The target is Secreted Protein.

Target sequence: MKPPVGSYVIDTRTGRLGIVMGHEGPYVQLRPYGGGREWDAEPSAVRHATQAERISVATAYANARSRGEVP

Starting nanobody binder, numbered sequentially along the chain: QVQLQESGGGLVQPGGSLRLSCAASGFIIGFYLMSWVRQAPGEGREWVSGIAGVTGETDYADSVKGRFTIARDNVKNTLYLLMDSLKSDDTAVYYCAKRDAAAFFRDLNLDYSWGQGTQVTVSS

Computed backbone of the complex, before any changes:
Amino acid sequence: MKPPVGSYVIDTRTGRLGIVMGHEGPYVQLRPYGGGREWDAEPSAVRHATQAERISVATAYANARSRGEVP
Amino acid sequence: QVQLQESGGGLVQPGGSLRLSCAASGFIIGFYLMSWVRQAPGEGREWVSGIAGVTGETDYADSVKGRFTIARDNVKNTLYLLMDSLKSDDTAVYYCAKRDAAAFFRDLNLDYSWGQGTQVTVSS
């Protein structure tokens, strides 16, 4: 079953967190946290991110922005 | 701009140790699969080690398992390769690589962003 749009998922191939933007053909379209280039994953390669993983990513992004390391 | 800058290479004797560093800018190193890849003179590139993004799992080529350790410091945004028990076969240019699985789904290109490399030479 494909995760719904807006879901936070882990791409288990790479360990990356992505946000589901849509579904095209057999693939789930994922956006990186904070924006940027989307990528594709098969539904079998993703799982829902845990709350701890989501918080960790959000915290890391906020810290990186405050240091001027990302937009 | 994504930038990767390797350092810490040098000349060592067999059995010696080195720590390679890769300073990353333009992205958060802990979000991406990061790898060390080496290329010996006249050879193709050989994947050495990788560390998964948010999950942080590590993996190693059989040729370096037990001798090399990949690590990262998310505060310093820096990737490391700790190399122990070095052998002449480890002589190569070592590259830090960011795996960009984020290529748009119609662009199936396997994107790596690469550093310039750092030379490791192991000789007696």
């Amino acid at each position: 079953m494909k995760p719904p749009v807006g879901s936070y998922v882990i791409d288990t191939r790479t360990g990356r967190l992505g946000i589901v933007m849509g579904h095209e053909g057999p693939y789930v379209q994922l956006r990186p946290y904070g924006g940027g280039r989307e990528w594709d994953a098969e539904p079998s390669a993703v799982r829902h991110a845990t709350q701890a993983e989501r918080i960790s990513v959000a915290t890391a992004y906020a810290n990186a922005r405050s240091r001027g390391e990302v937009p | 701009q994504v930038q990767l800058q390797e350092s810490g290479g040098g000349l060592v004797q067999p059995g010696g140790s080195l720590r390679l560093s890769c300073a990353a800018s333009g992205f958060i190193i802990g979000f991406y699969l990061m790898s060390w890849v080496r290329q010996a003179p006249g050879e193709g590139r050989e994947w050495v080690s990788g560390i998964a993004g948010v999950t942080g799992e590590t993996d190693y080529a059989d040729s370096v398992k037990g001798r090399f350790t990949i690590a990262r410091d998310n505060v310093k945004n820096t990737l490391y390769l700790l190399m122990d028990s070095l052998k002449s076969d480890d002589t190569a240019v070592y590259y830090c690589a960011k795996r960009d699985a984020a290529a748009f789904f119609r662009d199936l290109n396997l994107d790596y962003s690469w550093g310039q490399g750092t030379q490791v030479t192991v000789s007696s």

Every structure and binding outcome here comes from computation, and none is measured.

## Design 1

The binder's Phe31, in CDR1, rests against Val57, Ala60 and Tyr61 on a target helix. True or false: Phe31Leu would cost the binder some of its binding?

True, predicted binding falls, and the starting nanobody remains the parent sequence. No reliable bound structure emerges. Leucine is also hydrophobic, so the size and flat shape of the ring probably matter.

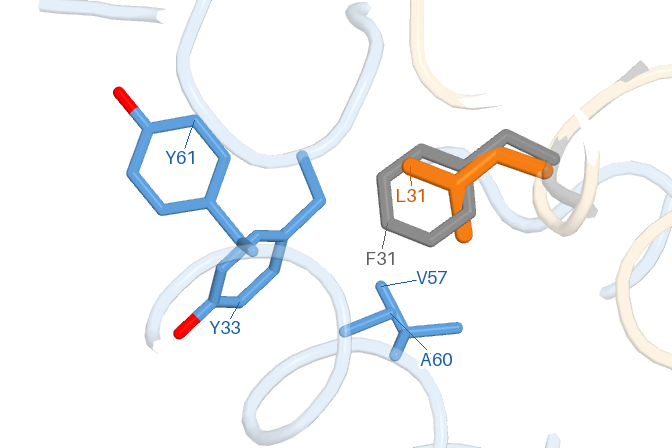
Phe31Leu, with the old side chain in gray, the new one in orange, and target residues Tyr33, Val57, Ala60 and Tyr61 in blue. These views use one predicted model apiece and draw its polar contacts as dashes; a bond that most other predictions lack is treated as absent in the text.

## Design 2

In CDR2, Gly53 forms a backbone-to-backbone hydrogen bond with target Thr14. What does Gly53Tyr do to affinity?

It lowers predicted affinity sharply, and the binder cannot be placed with confidence. Glycine lets two backbones approach closely, and a bulky ring may hold them apart.

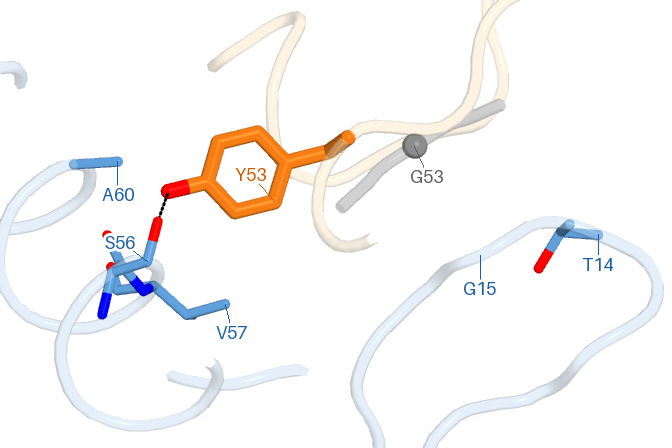
Gly53Tyr beside target Thr14, Gly15, Ser56, Val57 and Ala60.

## Design 3

The binder's Phe31 lies on the target helix, while Phe105 in CDR3 contacts target Asp40. How does Phe31Ile/Phe105His look for binding?

Very poor: modelled binding deteriorates greatly, leaving no dependable pose. Branched isoleucine may cover the helix less well than a ring, though this design cannot separate the two swaps.

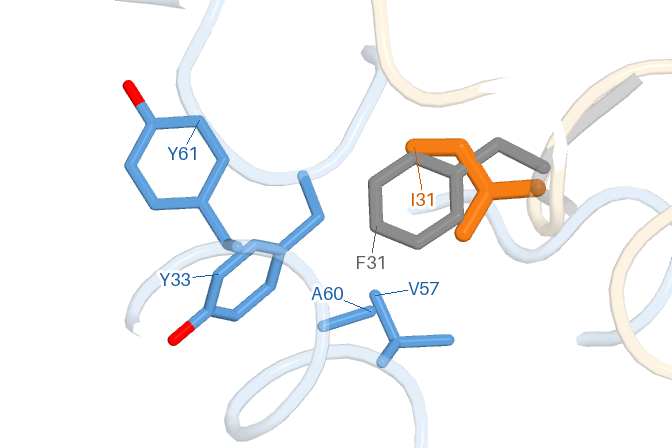
Phe31Ile with target Tyr33, Val57, Ala60 and Tyr61.

## Design 4

Ile28 in CDR1 nestles among target Tyr61, Ala64 and Val70. Does Ile28Leu reduce the binder's affinity?

Yes, computed affinity decreases, and the bound arrangement is uncertain. The two side chains are equal in size but branch at different carbons, which suggests that this patch is sensitive to shape.

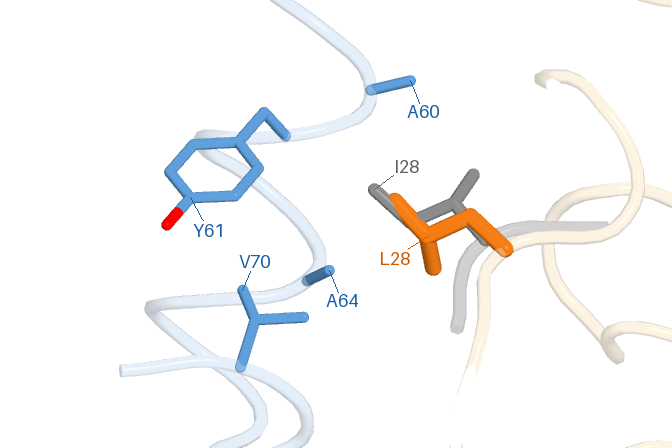
Ile28Leu among target Ala60, Tyr61, Ala64 and Val70.

## Design 5

The binder's Phe31 covers target Val57, Ala60 and Tyr61, whereas its Phe104 only grazes target Asp40. True or false: Phe31His/Phe104Val would weaken binding?

True, and the predicted loss is large. There is no trustworthy complex to inspect. Histidine's smaller, polar ring may suit the hydrophobic helix face poorly, but Phe104Val could also contribute.

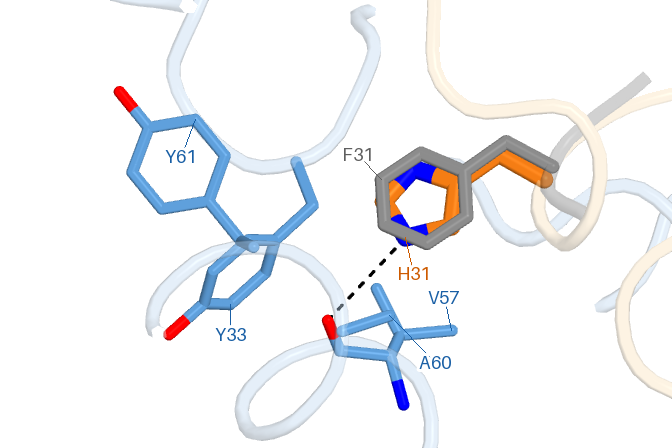
Phe31His facing target Tyr33, Val57, Ala60 and Tyr61.

## Design 6

In CDR3, Ala102 brushes target Arg37, Glu38 and Trp39, and the binder's Phe105 leans on target Asp40. What does Ala102Gly/Phe105His do to affinity?

It raises predicted affinity, and both swaps enter the parent sequence. Gly102 only skims target Trp39, and His105 has no lasting partner, so the contacts do not explain the gain. The loop may settle more easily with glycine, or without a hydrophobic ring beside a charged residue.

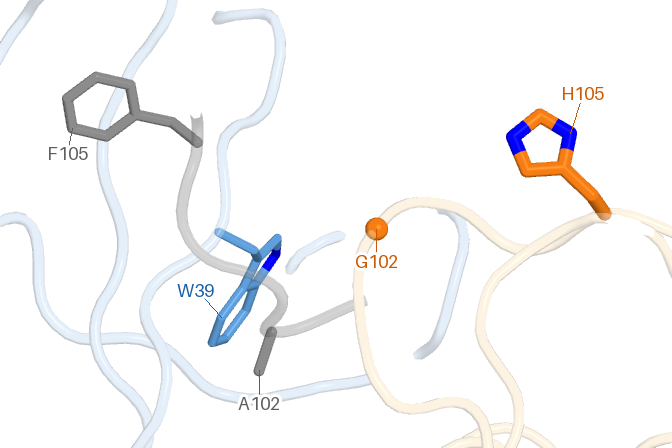
Ala102Gly/Phe105His near target Trp39, with the old binder laid onto the new pose.

## Design 7

The binder's Ala52 lightly touches target Thr14 and Gly15. Nearby in CDR2, Val54 packs against target Ile10, Glu53 and Val57 and shares a backbone hydrogen bond with Gly15. How does Ala52Asn/Val54Thr look for binding?

Very poor, with far weaker predicted binding and no reliable pose. Threonine has roughly valine's shape but puts a hydroxyl into a largely hydrophobic contact. That is a plausible cost, although the larger asparagine may share the blame.

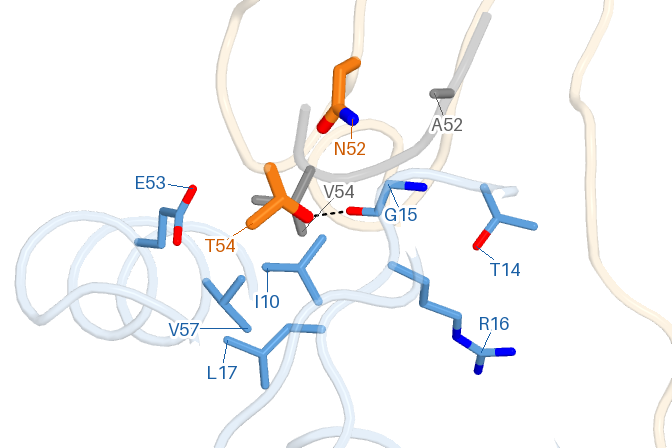
Ala52Asn/Val54Thr with target residues including Ile10, Thr14, Gly15, Glu53 and Val57.

## Design 8

Gly30 in CDR1 makes no consistent contact with the target. Does Gly30Leu reduce affinity?

No, predicted affinity increases, and Leu30 joins the parent sequence. It lightly touches target Ser56 and Ala60, and its neighbors adjust. Binder Ile28 reaches target Ala60, while binder Phe31 leaves that residue and gains a backbone hydrogen bond to target Arg16. Packing on target Ile10 passes from binder Val54 to Thr55. The benefit may come from this resettling as much as from leucine itself.

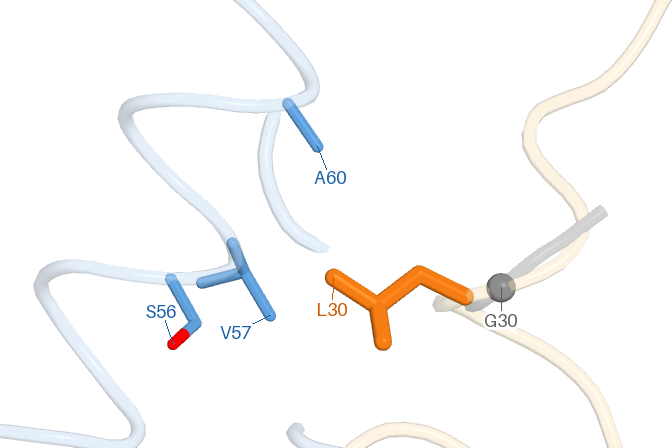
Gly30Leu beside target Ser56, Val57 and Ala60.

## Design 9

The binder's Ala52 sits just within reach of target Thr14 and Gly15. True or false: Ala52Asn alone would cost some binding?

True, the modelled binding weakens. Asn52 presses more closely on both target residues, yet closer contact need not help. Its amide may crowd the loop or give up water without finding a good hydrogen bond partner.

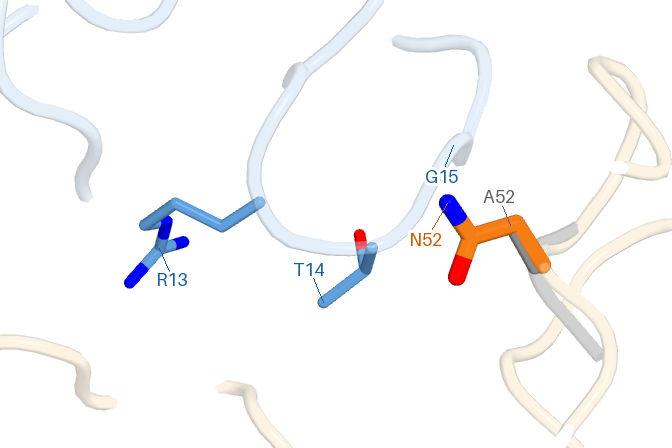
Ala52Asn against target Arg13, Thr14 and Gly15.

## Design 10

The backbones of binder Gly53 and Val54 hydrogen bond to target Thr14 and Gly15, and the valine also contacts target Glu53 and Val57. What does Gly53His/Val54Phe do to affinity?

It lowers computed affinity steeply, and no convincing complex forms. Both swaps add bulk where the chains run close together, probably obstructing their backbone pairing.

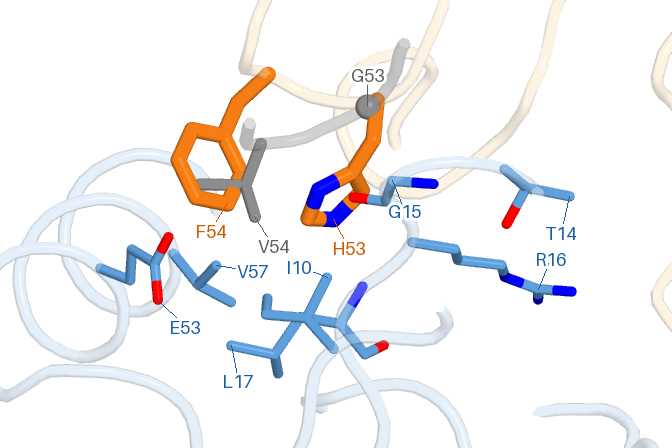
Gly53His/Val54Phe with target residues including Ile10, Thr14, Gly15, Glu53 and Val57.

## Design 11

In the parent sequence, Phe31 packs against target Tyr33, Val57 and Tyr61, with its backbone bonded to target Arg16. Binder His105 has no regular contact. How does Phe31Leu/His105Tyr look for binding?

Very poor: predicted binding drops a long way. Leu31 keeps the other contacts but misses target Tyr61, and binder Tyr105 finds no partner. Binder Ile28 loses target Ala64 and Val70, and binder Thr55 loses target Ile10. New contacts, including a backbone bond from binder Gly26 to target Glu69, apparently fail to compensate. Design 1 suggests that Phe31Leu causes at least part of the loss.

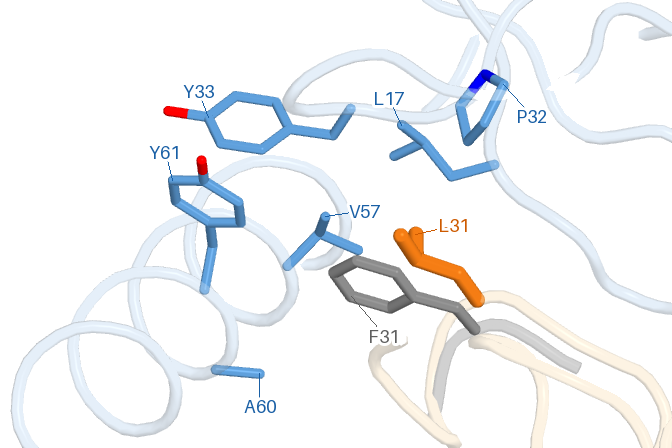
Phe31Leu surrounded by target Leu17, Pro32, Tyr33, Val57, Ala60 and Tyr61.

## Design 12

The ring of binder Phe31 spans target Tyr33, Val57 and Tyr61. Does Phe31Thr reduce affinity?

Yes, predicted affinity decreases greatly. Thr31 still touches target Val57 and bonds to Arg16 through its backbone, but reaches neither tyrosine. Binder Ile28 and Thr55 lose the same contacts as in Design 11, while binder Ser25 and Gly26 meet target Glu69. The ring seems both to fill its own site and to position the rest of CDR1.

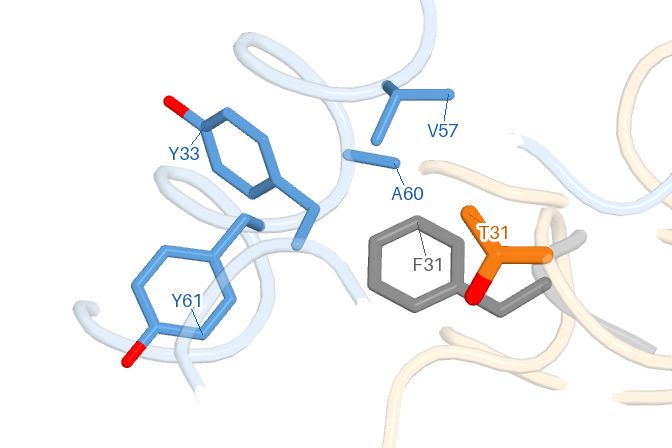
Phe31Thr with target Tyr33, Val57, Ala60 and Tyr61.

## Design 13

Binder Leu30 grazes target Ser56 and Ala60. Binder Thr55 rests on target Ile10 and Gly15, sharing a backbone hydrogen bond with the latter. True or false: Leu30Phe/Thr55Asn would cost binding?

True, much of the predicted binding is lost. Phe30 lies against target Ser56, Val57 and Ala60, but binder Asn55 only skims target Gly15 and Arg47. Binder Val54 regains target Ile10, while binder Phe31 loses its bond to target Arg16. The added packing probably cannot repay the lost hydrogen bonds, though neither swap is tested alone.

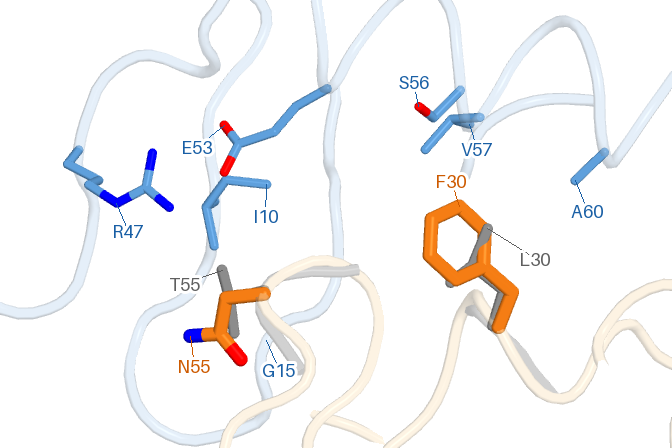
Leu30Phe/Thr55Asn with target residues including Ile10, Gly15, Arg47, Ser56 and Ala60.

## Design 14

Two binder residues engage target Arg16: Tyr32 by packing and Asp100 through a backbone hydrogen bond. What does Tyr32Trp/Asp100Tyr do to affinity?

It lowers the expected affinity. Trp32 still lies on the arginine, but Tyr100 loses the bond and merely brushes target Arg37. Losing that bond, along with a negative charge near two arginines, may be the cause, although the larger tryptophan could also matter.

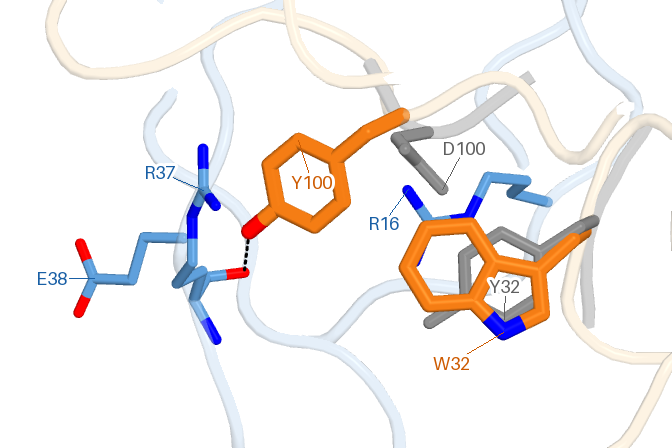
Tyr32Trp/Asp100Tyr near target Arg16, Arg37 and Glu38.

## Design 15

In the parent sequence, neither Arg99 nor Ala101 of CDR3 stays in contact with the target. How does Arg99Leu/Ala101Gly look for binding?

Promising: predicted binding improves, and both swaps are carried forward. The new contacts are light, with Leu99 near target Thr14 and binder Gly101 near target Arg16 and Arg37, so they explain little. Removing a positive charge near an arginine-rich surface may help, as may a more flexible loop.

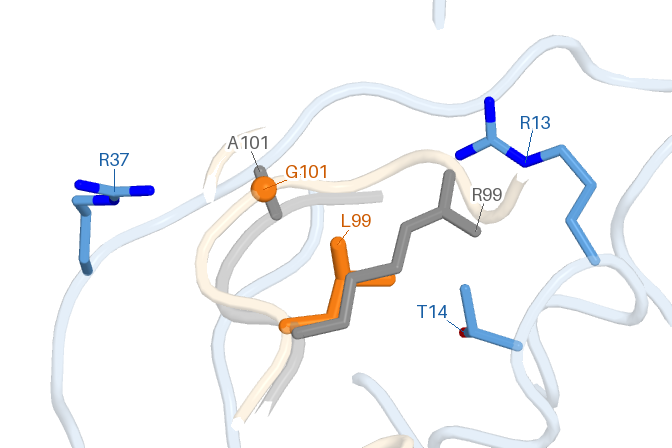
Arg99Leu/Ala101Gly beside target Arg13, Thr14 and Arg37.

## Design 16

Binder Ile28 contacts target Ala60, Tyr61, Ala64 and Val70, and binder Phe31 contacts target Tyr33, Val57 and Tyr61. Does Ile28Pro/Phe31Leu reduce affinity?

Yes, modelled affinity falls sharply. Pro28 keeps only target Ala60 and Ala64, and binder Leu31 keeps only target Val57 and the bond to Arg16. Neither now reaches target Tyr61, so thinner hydrophobic packing is a likely cause. Proline may also constrain the loop.

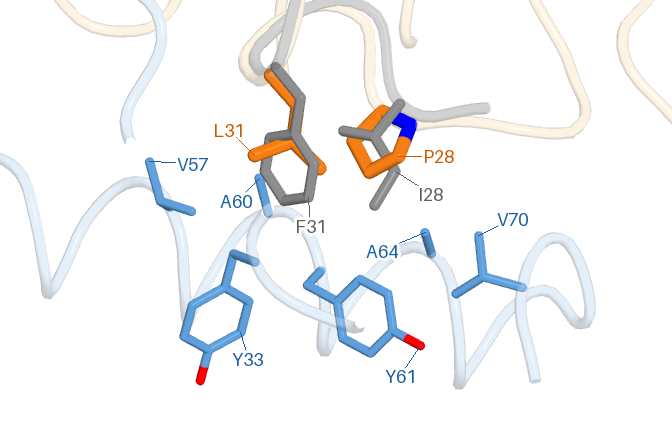
Ile28Pro/Phe31Leu with target Tyr33, Val57, Ala60, Tyr61, Ala64 and Val70.

## Design 17

Binder Phe31 sits among target Tyr33, Val57 and Tyr61, and binder Ala52 skims target Thr14 and Gly15. True or false: Phe31Met/Ala52Ser would weaken binding?

True, predicted binding declines, and the parent sequence stands. Met31 and Ser52 keep their predecessors' partners, although binder Thr55 slips off target Ile10. The contacts offer little explanation. Flexible methionine may fit less snugly than a ring, or serine's hydroxyl may be poorly accommodated.

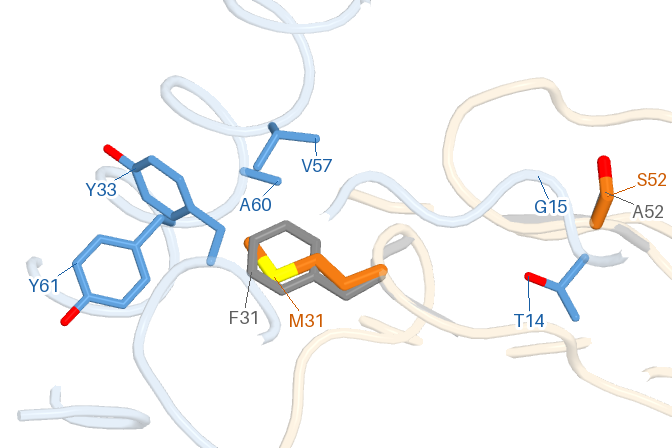
Phe31Met/Ala52Ser with target Thr14, Gly15, Tyr33, Val57, Ala60 and Tyr61.

## What the predictions favor

The best design overall is Design 15, which carries Gly30Leu/Arg99Leu/Ala101Gly/Ala102Gly/Phe105His and is predicted to bind far better than the starting nanobody.

Its sequence: QVQLQESGGGLVQPGGSLRLSCAASGFIILFYLMSWVRQAPGEGREWVSGIAGVTGETDYADSVKGRFTIARDNVKNTLYLLMDSLKSDDTAVYYCAKLDGGAFHRDLNLDYSWGQGTQVTVSS

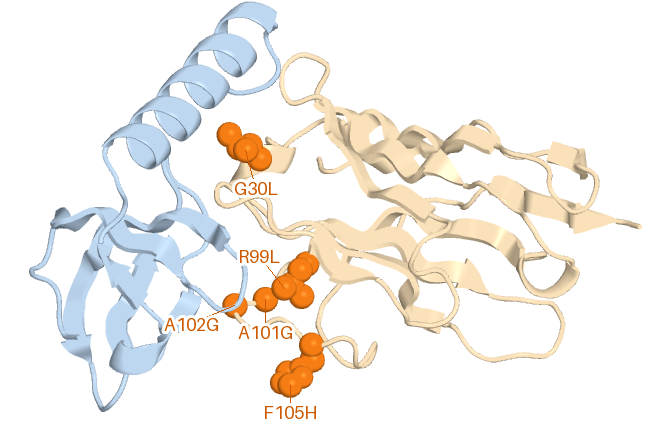
The final complex, with the target in pale blue, the binder in pale orange, and side chains that differ from the start as orange spheres.

Along the target helix, the predictions favor well-fitted hydrophobic side chains in CDR1. Binder Ile28 covers target Ala60, Tyr61, Ala64 and Val70, and even leucine serves less well. Binder Phe31 bridges target Tyr33, Val57 and Tyr61, and every design that replaces it fares worse. At binder position 30, beside target Ser56, leucine is preferred to glycine.

At the target's Thr14 and Gly15, they favor a compact CDR2 that pairs backbone to backbone through Gly53, Val54 and Thr55, with a small Ala52 alongside. Binder Leu33 and Tyr32 support this patch by resting on target Thr14 and Arg16, respectively. Elsewhere, framework Val75 adds a backbone hydrogen bond to target Arg67.

In CDR3, they favor uncharged Leu99, glycines at 101 and 102, and His105, with the Gly102 backbone bonded to target Arg13 in the final model. These swaps arrive in pairs, so their individual worth is unknown.

The changes to avoid are smaller or more polar replacements for binder Phe31, a reshaped side chain at 28, added bulk or polarity at 52 to 55, and swaps that give up backbone hydrogen bonds to target Gly15 or Arg16.